# Editing an antibody Fv against a Fonsecaea barrel protein

The target is a stress-response A/B barrel domain-containing protein from Fonsecaea.

Target sequence, possibly a single domain: MATQRMTFFKVFDPEAHNDDLIEKYNILRETNKKDGKPYIRSIIAKPTIANRLDNGYNFVAITTFDSLEDLEFYDKECPAHKKLKEFSNQVTERPPQSVWIYL

Starting Fv, numbered sequentially along each chain: VH: QVQLQESGGGLVNLGGSMTLSCVASGFTFKEYIMSWVRQTPEKTLELVAAINAFGTHSYYPDTLKGRVTISRDNAKKTLYLQMSSLNFEDTALYYCARIDNADFVIDYWGQGTTVTVSS VL: DIELTQSPPSLPVSLGDQVSISCRSSQSLIDHEGDNQLHWYLQKPGQSPKLVIYKASNRASGVPDRFSGSGSGTDFTLKISRVAAEDLGLYFCSQSLTKAITFGSGTKLEIK

Modelled complex:
Amino acid sequence: MATQRMTFFKVFDPEAHNDDLIEKYNILRETNKKDGKPYIRSIIAKPTIANRLDNGYNFVAITTFDSLEDLEFYDKECPAHKKLKEFSNQVTERPPQSVWIYL
Amino acid sequence: QVQLQESGGGLVNLGGSMTLSCVASGFTFKEYIMSWVRQTPEKTLELVAAINAFGTHSYYPDTLKGRVTISRDNAKKTLYLQMSSLNFEDTALYYCARIDNADFVIDYWGQGTTVTVSS
Amino acid sequence: DIELTQSPPSLPVSLGDQVSISCRSSQSLIDHEGDNQLHWYLQKPGQSPKLVIYKASNRASGVPDRFSGSGSGTDFTLKISRVAAEDLGLYFCSQSLTKAITFGSGTKLEIK
Repeated sequence: MATQRMTFFKVFDPEAHNDDLIEKYNILRETNKKDGKPYIRSIIAKPTIANRLDNGYNFVAITTFDSLEDLEFYDKECPAHKKLKEFSNQVTERPPQSVWIYL
Repeated sequence: QVQLQESGGGLVNLGGSMTLSCVASGFTFKEYIMSWVRQTPEKTLELVAAINAFGTHSYYPDTLKGRVTISRDNAKKTLYLQMSSLNFEDTALYYCARIDNADFVIDYWGQGTTVTVSS
Repeated sequence: DIELTQSPPSLPVSLGDQVSISCRSSQSLIDHEGDNQLHWYLQKPGQSPKLVIYKASNRASGVPDRFSGSGSGTDFTLKISRVAAEDLGLYFCSQSLTKAITFGSGTKLEIK
């Protein structure tokens, strides 16, 4: 059963860092592998529209997987995701918020 | 091999100012989050400041905001801490410390430089 | 800030003993990926702190398997199964759930 992982970030100085964070998600799209094969179905990584209810969250990443097992691999083991975290941990508040759904 | 060498400590008068330096080697300095952590005479550890690899965002505890500044020169592989309005509570051994970006954990500490605030 | 309460403050031992050190957090340290952001450091006499355990249960590089970490949420334990002379010193827990990194007050492991 397909799954989605939605992560919400508070990006510091988004005018300075949003384009770089989007580019890191582009690299993730091109380099993700599980057992030698790409496994992430789709990635959306975008600034949010600011509003009075957003509580400072200004960026969202939505990753779609074919299974819960693939989502759990992304969360705990994926080297390409680790590379992204090396960057995102420098430009965002800690911790981000994350929710998962079945599709 | 990761090495962090602090300098600039010493005796300073109450209300004074000083700048600490930390020279890094054995890793790609410009890619790492860096921090200053101090150890009081009672052996308590306290984060003093942290700075991202790009120098674009810094963290300070509320109790230190306004009188400490962390900065870095990536070309010189050097981390700095400026402190002003020093008081007796600032007497401590000051460590330069590296943060692993992916795990967000301090993974290497320098040797420390001692700051002693006297009247 | 997140407070870490460490116990005991001093732990006299004989070499070869099994010992446990406790760290309790004022709030849960589980992050958005389900990792516990609790770490353990050893400061040997005259030395700087060194990482022993990160994310509650992972041994840092070069750390012997007699060290183990456990716990989740607010309660954490560092265990040493057979204390060696090189294990003596001050142990600190630390949390990095937020950028406001904090430390426990320390546990001194020393010979009886």

Nothing here is measured; every structure and every effect on binding is predicted.

## 1. VH A53D

VH Ala53, in CDR-H2, hydrogen-bonds through its backbone to Gln90 on a target helix. With A53D, the binder is predicted to bind far less tightly than the starting design, our reference for now. The mutant cannot be placed reliably on the target. A larger, charged side chain may not fit where the backbone comes so close.

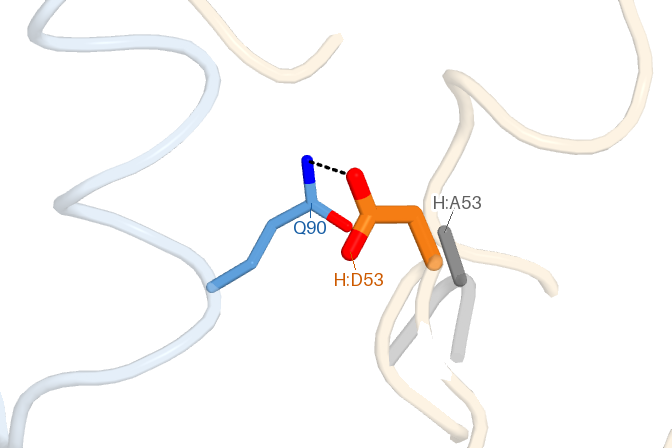
VH A53D beside Gln90, with the old side chain gray, the new one orange and target residues blue. Here and below, any dashes link polar atoms that lie close in one sampled model; only those that persist from model to model count as bonds in the text.

## 2. VL L97I

VL Leu97, in CDR-L3, only grazes the target loop residues Arg94 and Pro95. With L97I, predicted binding weakens sharply. No dependable binding geometry emerges, and such light contacts do not explain why. Isoleucine branches next to the backbone, which might disturb the shape of CDR-L3.

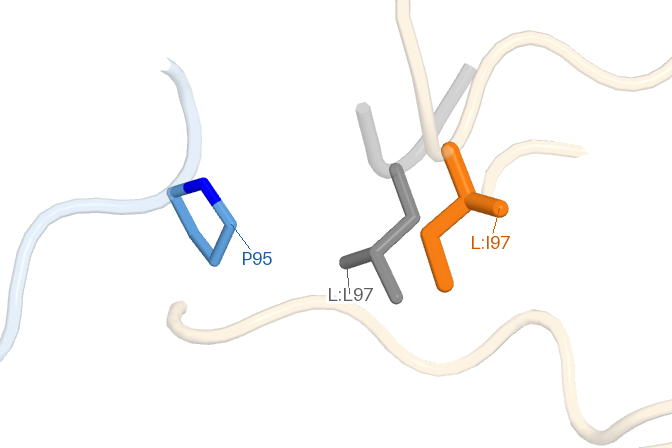
VL L97I beside target Pro95.

## 3. VH E31K + VH F104I + VL D35Q

VH Glu31 (CDR-H1) brushes target Gln90, VH Phe104 (CDR-H3) lies against Arg94, and VL Asp35 (CDR-L1) forms a salt bridge with Lys76. Once all three are replaced, computed affinity falls steeply, and the complex is too uncertain to interpret. The mutant reverses one charge, removes another and gives up an aromatic ring, so no single edit can be blamed.

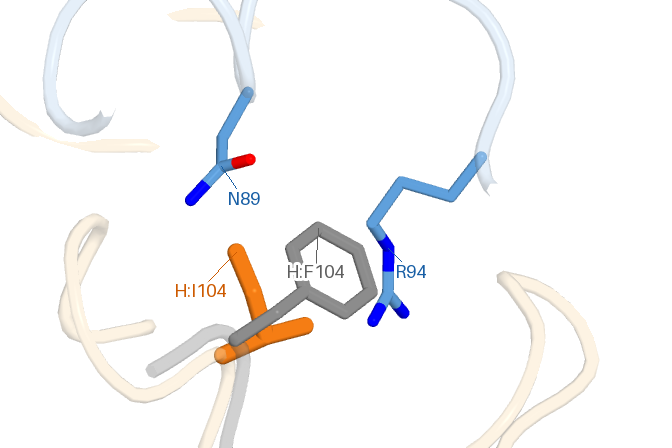
VH F104I with target Asn89 and Arg94.

## 4. VL T98A

VL Thr98, in CDR-L3, has only marginal contact with target Arg94 and Pro95. With T98A, the modelled binder appears to bind much less tightly and finds no convincing position on the target. Threonine may help hold its own loop in shape, since its target contacts seem too light to explain the loss.

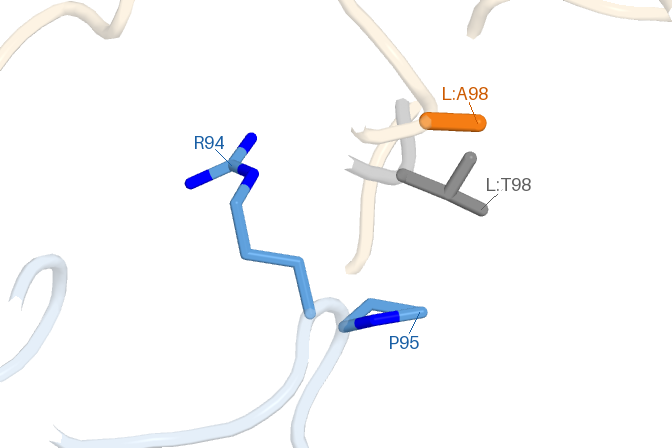
VL T98A near target Arg94 and Pro95.

## 5. VL D35G

This edit removes the side chain of VL Asp35, the salt-bridge partner of target Lys76. With D35G, predicted binding holds roughly steady, and the reference is kept. Glycine makes no lasting target contact, and the backbone hydrogen bond from VL Glu33 to Lys76 also disappears. The bridge probably contributes little, as is common when water competes for both charges.

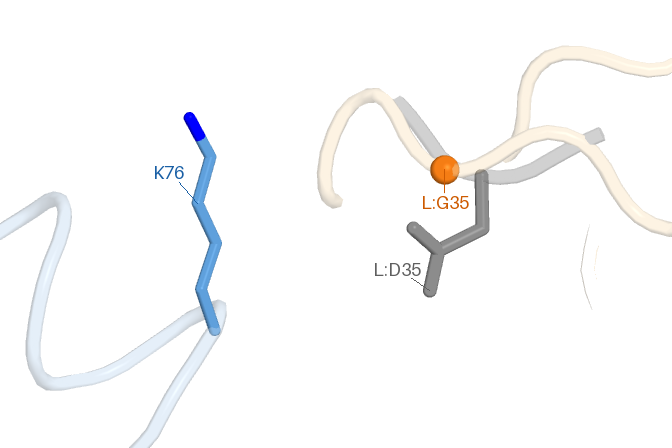
VL D35G near target Lys76.

## 6. VH F104I

The ring of VH Phe104, which rests on target Arg94, is now exchanged on its own. Through F104I, computed affinity drops a long way.

Isoleucine touches Asn89 as well as Arg94, VH Glu31 gains a backbone hydrogen bond to Gln90, and VH Phe54 reaches His17. However, VH Ala102 leaves Lys82, VL His32 leaves Ser98, and VL Glu33 loses its salt bridge with Arg5. A flat aromatic face suits arginine, and losing it may shift the whole Fv. This edit alone could account for the result of mutant 3.

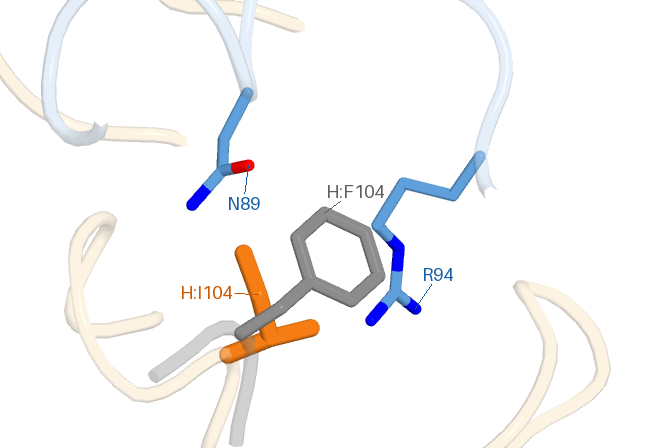
VH F104I alone, with target Asn89 and Arg94.

## 7. VH F104D

Here a carboxylate replaces the VH Phe104 ring next to the positive charge of target Arg94. With F104D, the binder is expected to bind far less tightly, and its placement becomes uncertain. Opposite charge evidently does not make up for the ring, perhaps because aspartate is short and costly to strip of water.

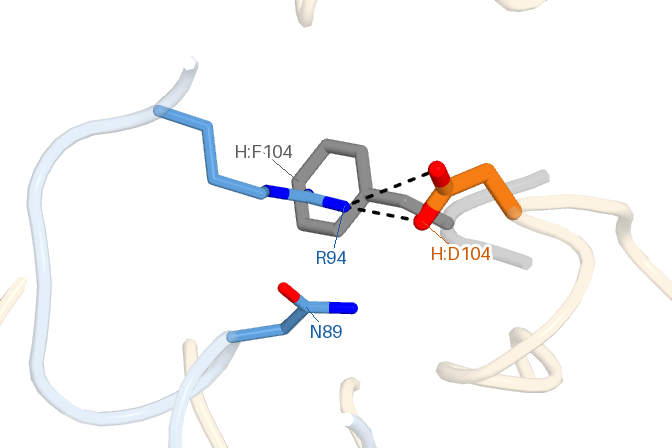
VH F104D with target Asn89 and Arg94.

## 8. VH N101D + VL H32Y + VL E33D

VH Asn101 (CDR-H3) sits against target Glu86 and Gln90, with a backbone hydrogen bond to Asn89. In CDR-L1, VL His32 contacts Pro96 and Ser98. VL Glu33 forms salt bridges with Arg5 and Lys85, hydrogen-bonds through its backbone to Lys76, and lies against the like-charged Asp75.

With these three edits, modelled binding weakens greatly, leaving no trustworthy complex. VH Asp101 could repel Glu86, and the shorter VL Asp33 could fall short of its partners, but neither effect is isolated.

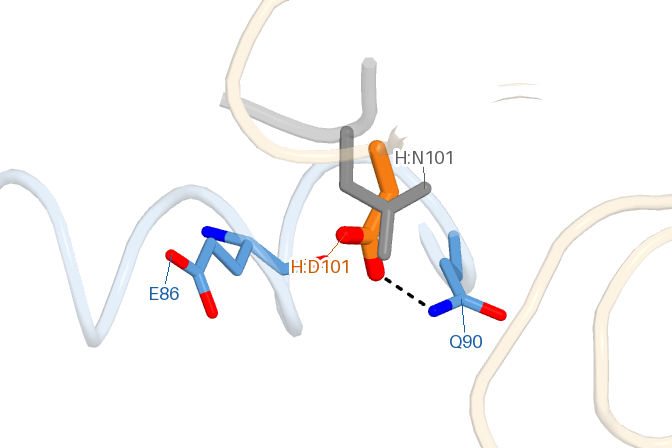
VH N101D with target Glu86 and Gln90.

## 9. VH F54L + VH H57V + VL L97V

In CDR-H2, VH Phe54 covers target Phe87, Gln90 and Val91, while VH His57 meets Phe12. VL Leu97 skims Arg94 and Pro95. After these edits, predicted affinity falls heavily.

VH Leu54 keeps only Phe87, VH Val57 still meets Phe12, and VL Val97 just brushes Arg94. VL Asp31 gains a salt bridge with Arg94, and VL His32 gains Pro95 but loses Ser98. VH Ala102 loses both Lys82 and its hydrogen bond to Asn89. Reduced cover of the helix is a plausible cause, as is another β-branched residue at VL 97.

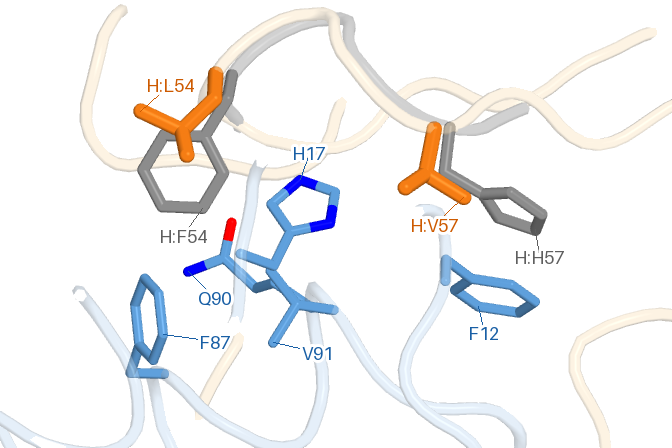
VH F54L + VH H57V with target Phe12, His17, Phe87, Gln90 and Val91.

## 10. VH N101G + VH F104K + VL T98I

These edits alter VH Asn101 on the target's Glu86–Gln90 stretch, VH Phe104 on Arg94, and VL Thr98 at the fringe of Arg94 and Pro95. The modelled mutant appears to bind far less tightly, with no clear docking arrangement. Lysine may repel Arg94 and glycine may loosen CDR-H3, though the three effects cannot be separated.

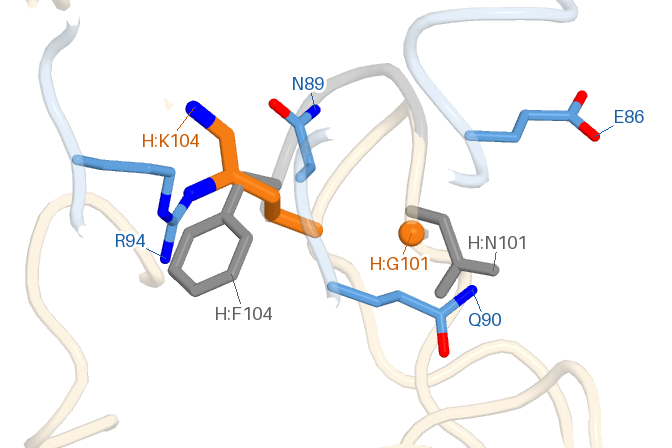
VH N101G + VH F104K with target Glu86, Asn89, Gln90 and Arg94.

## 11. VL L97Y

VL Leu97, in faint contact with target Arg94 and Pro95, now becomes aromatic. With L97Y, predicted binding improves, and this mutant becomes the reference. Tyrosine settles against Pro95. Aromatic rings pair well with proline, and tyrosine lacks the β-branch of isoleucine and valine, which may explain why they fare so differently.

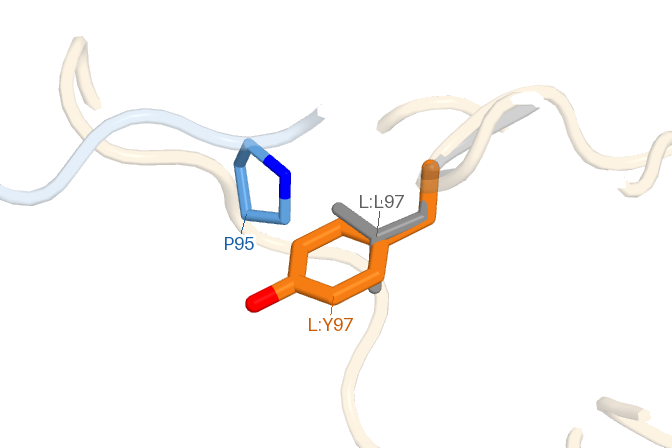
VL L97Y beside target Pro95.

## 12. VH H57Y

VH His57 rests on target Phe12. After H57Y, computed affinity stays about level, so the edit is not carried forward. Tyrosine keeps the Phe12 contact, while VH Thr56 no longer packs against His17. Either ring seems adequate for this loop residue.

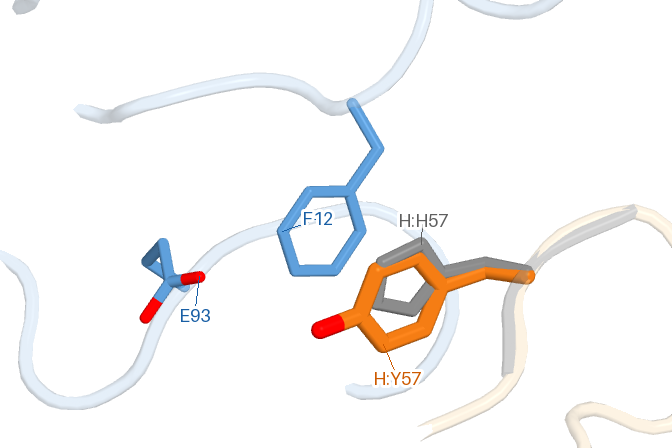
VH H57Y with target Phe12 and Glu93.

## 13. VH T56Y

VH Thr56, in CDR-H2, lies against target His17 and hydrogen-bonds to it. With T56Y, the binder is predicted to bind less tightly than the reference. Tyrosine preserves both interactions, but VH Asn52 loses its packing on Gln90. The extra bulk may nudge CDR-H2 away from the helix.

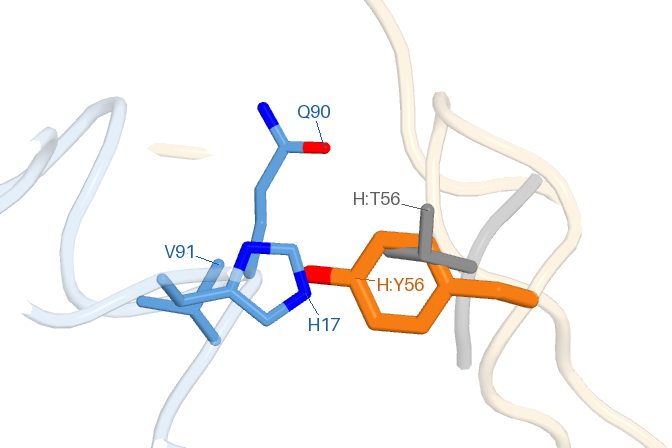
VH T56Y with target His17, Gln90 and Val91.

## 14. VL H32Y

VL His32, which contacts target Pro96 and Ser98, is now edited alone. With H32Y, modelled binding weakens, and the reference stands. Tyrosine retains both partners and adds Thr7, while VL Glu33 gains packing on Lys85. These contacts do not explain the decline, so a larger footprint need not mean a better fit.

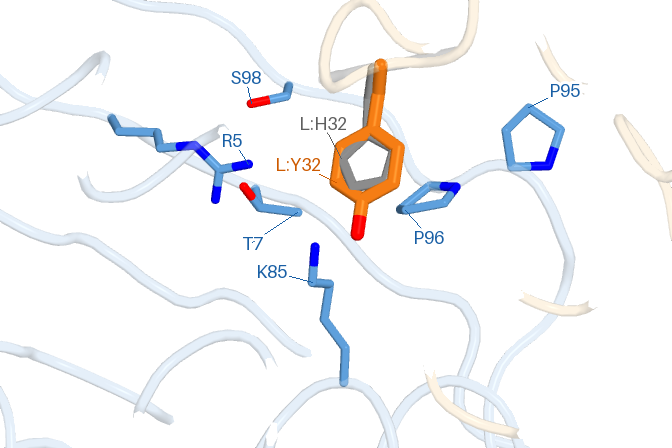
VL H32Y with target Arg5, Thr7, Lys85, Pro95, Pro96 and Ser98.

## 15. VL K99N

VL Lys99, in CDR-L3, lies against target Phe12 and Arg94. Through K99N, predicted affinity rises, and the edit joins L97Y in the reference.

Asparagine gives up Phe12 but stays against Arg94 and hydrogen-bonds to its backbone. Elsewhere, VL Glu33 gains packing on Lys85, while VH Thr56 loses packing on His17 and VH Asn101 on Gln90. The benefit probably comes from the new hydrogen bond and from removing a positive charge beside arginine.

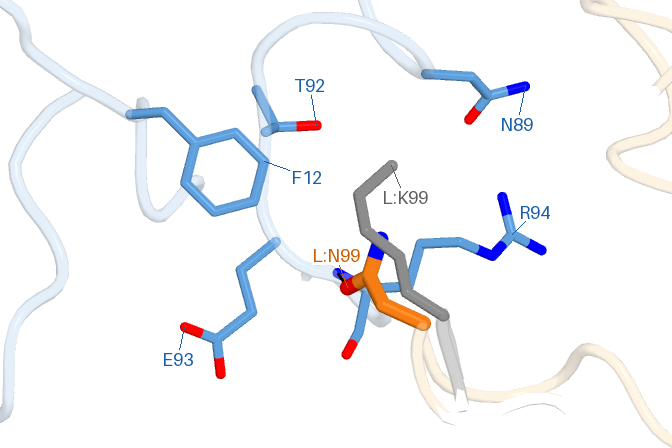
VL K99N with target Phe12, Asn89, Thr92, Glu93 and Arg94.

## 16. VH F104T

VH Phe104, still against target Arg94, is exchanged for a small polar residue. With F104T, the binder appears in the prediction to bind less tightly, and phenylalanine stays. Threonine touches Asn89 and Arg94, VH Asn101 regains Gln90, and VL Thr98 makes a backbone hydrogen bond to Arg94. VL Glu33 loses a hydrogen bond that the reference makes to His81. As with isoleucine and aspartate, the missing aromatic face is the likely cost.

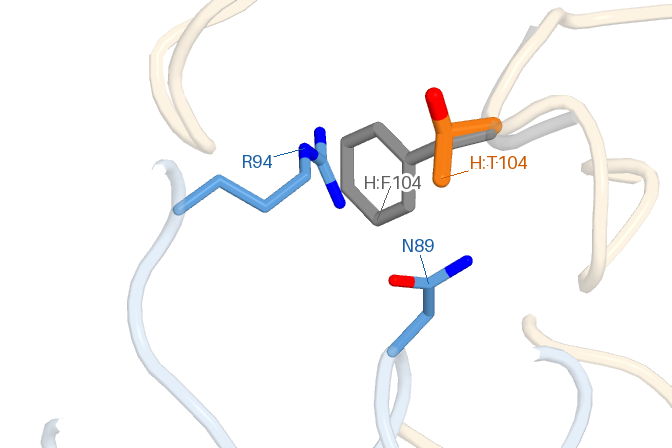
VH F104T with target Asn89 and Arg94.

## 17. VH I99F + VL G34R + VL Q37D

VH Ile99, in CDR-H3, has no persistent target contact. In CDR-L1, VL Gly34 grazes target Lys76 and VL Gln37 grazes Arg94. With the three edits, computed binding improves, and all enter the reference.

VL Arg34 lies against Trp100 on a target strand and hydrogen-bonds through its backbone to Lys76. VL Asp37 forms a salt bridge with Arg94. VH Phe99 stays off the target, although VH Phe104 gains Asn89, and VL Lys55 now sits near the like-charged Lys85. The arginine–tryptophan contact and the salt bridge are both chemically favorable, but credit belongs to the set.

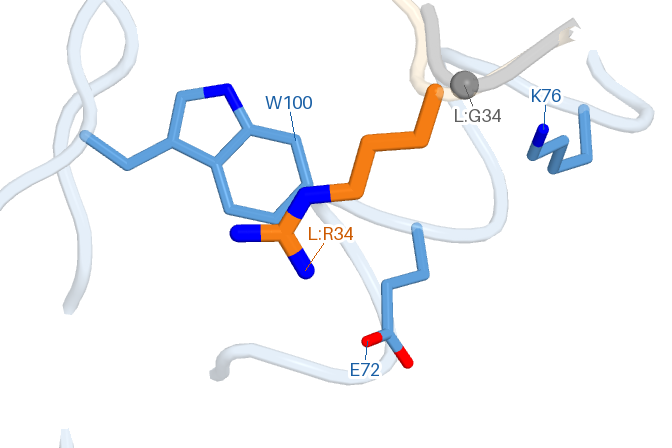
VL G34R with target Glu72, Lys76 and Trp100.

## 18. VH H57I

VH His57, on target Phe12, now becomes aliphatic. After H57I, predicted affinity is essentially unchanged, and histidine is kept. Isoleucine touches His17 and Val91 as well as Phe12. Together with the tyrosine mutant, this suggests a tolerant position where added contact brings little.

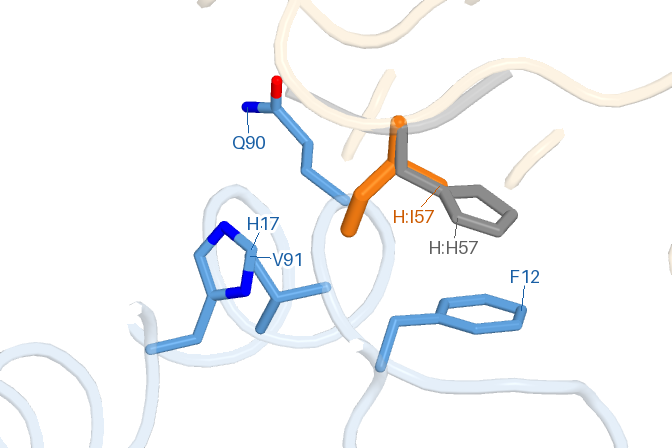
VH H57I with target Phe12, His17, Gln90 and Val91.

## The final design and what the target wants

The best design is mutant 17, which carries VH I99F + VL G34R + VL Q37D + VL L97Y + VL K99N. It is predicted to bind far better than the starting Fv, and its interface is modelled with confidence.

Final sequences: VH: QVQLQESGGGLVNLGGSMTLSCVASGFTFKEYIMSWVRQTPEKTLELVAAINAFGTHSYYPDTLKGRVTISRDNAKKTLYLQMSSLNFEDTALYYCARFDNADFVIDYWGQGTTVTVSS VL: DIELTQSPPSLPVSLGDQVSISCRSSQSLIDHERDNDLHWYLQKPGQSPKLVIYKASNRASGVPDRFSGSGSGTDFTLKISRVAAEDLGLYFCSQSYTNAITFGSGTKLEIK

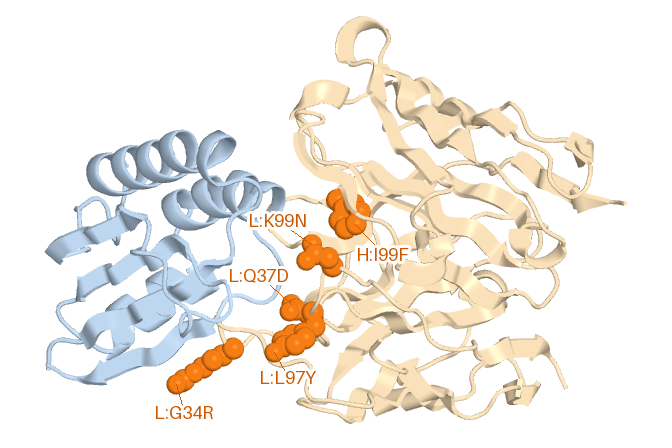
The final complex, with the target pale blue, the binder pale orange and side chains that differ from the start as orange spheres.

The predictions favor close attention to the target's Arg94–Pro95 loop. Around Arg94 they favor an aromatic ring at VH 104 and a neutral hydrogen-bonding residue at VL 99, and against Pro95 a tyrosine at VL 97. Aspartate at VL 37 for Arg94 and arginine at VL 34 for Trp100 are supported only as a group with VH Phe99.

On the target helix around Asn89 and Gln90, the best models keep a small residue at VH 53, phenylalanine at VH 54, and the backbone hydrogen bonds of VH 53, 101 and 102. They also keep the long acidic side chain of VL Glu33 between Arg5 and Lys85. VH Phe54, VH Asn101 and VL Glu33 are only edited in combination, so their individual importance is uncertain. VH 57 and VL 35 appear to allow more freedom.

The predictions argue against aspartate at VH 53, non-aromatic residues at VH 104, β-branching at VL 97, alanine at VL 98, and tyrosine at VH 56 or VL 32.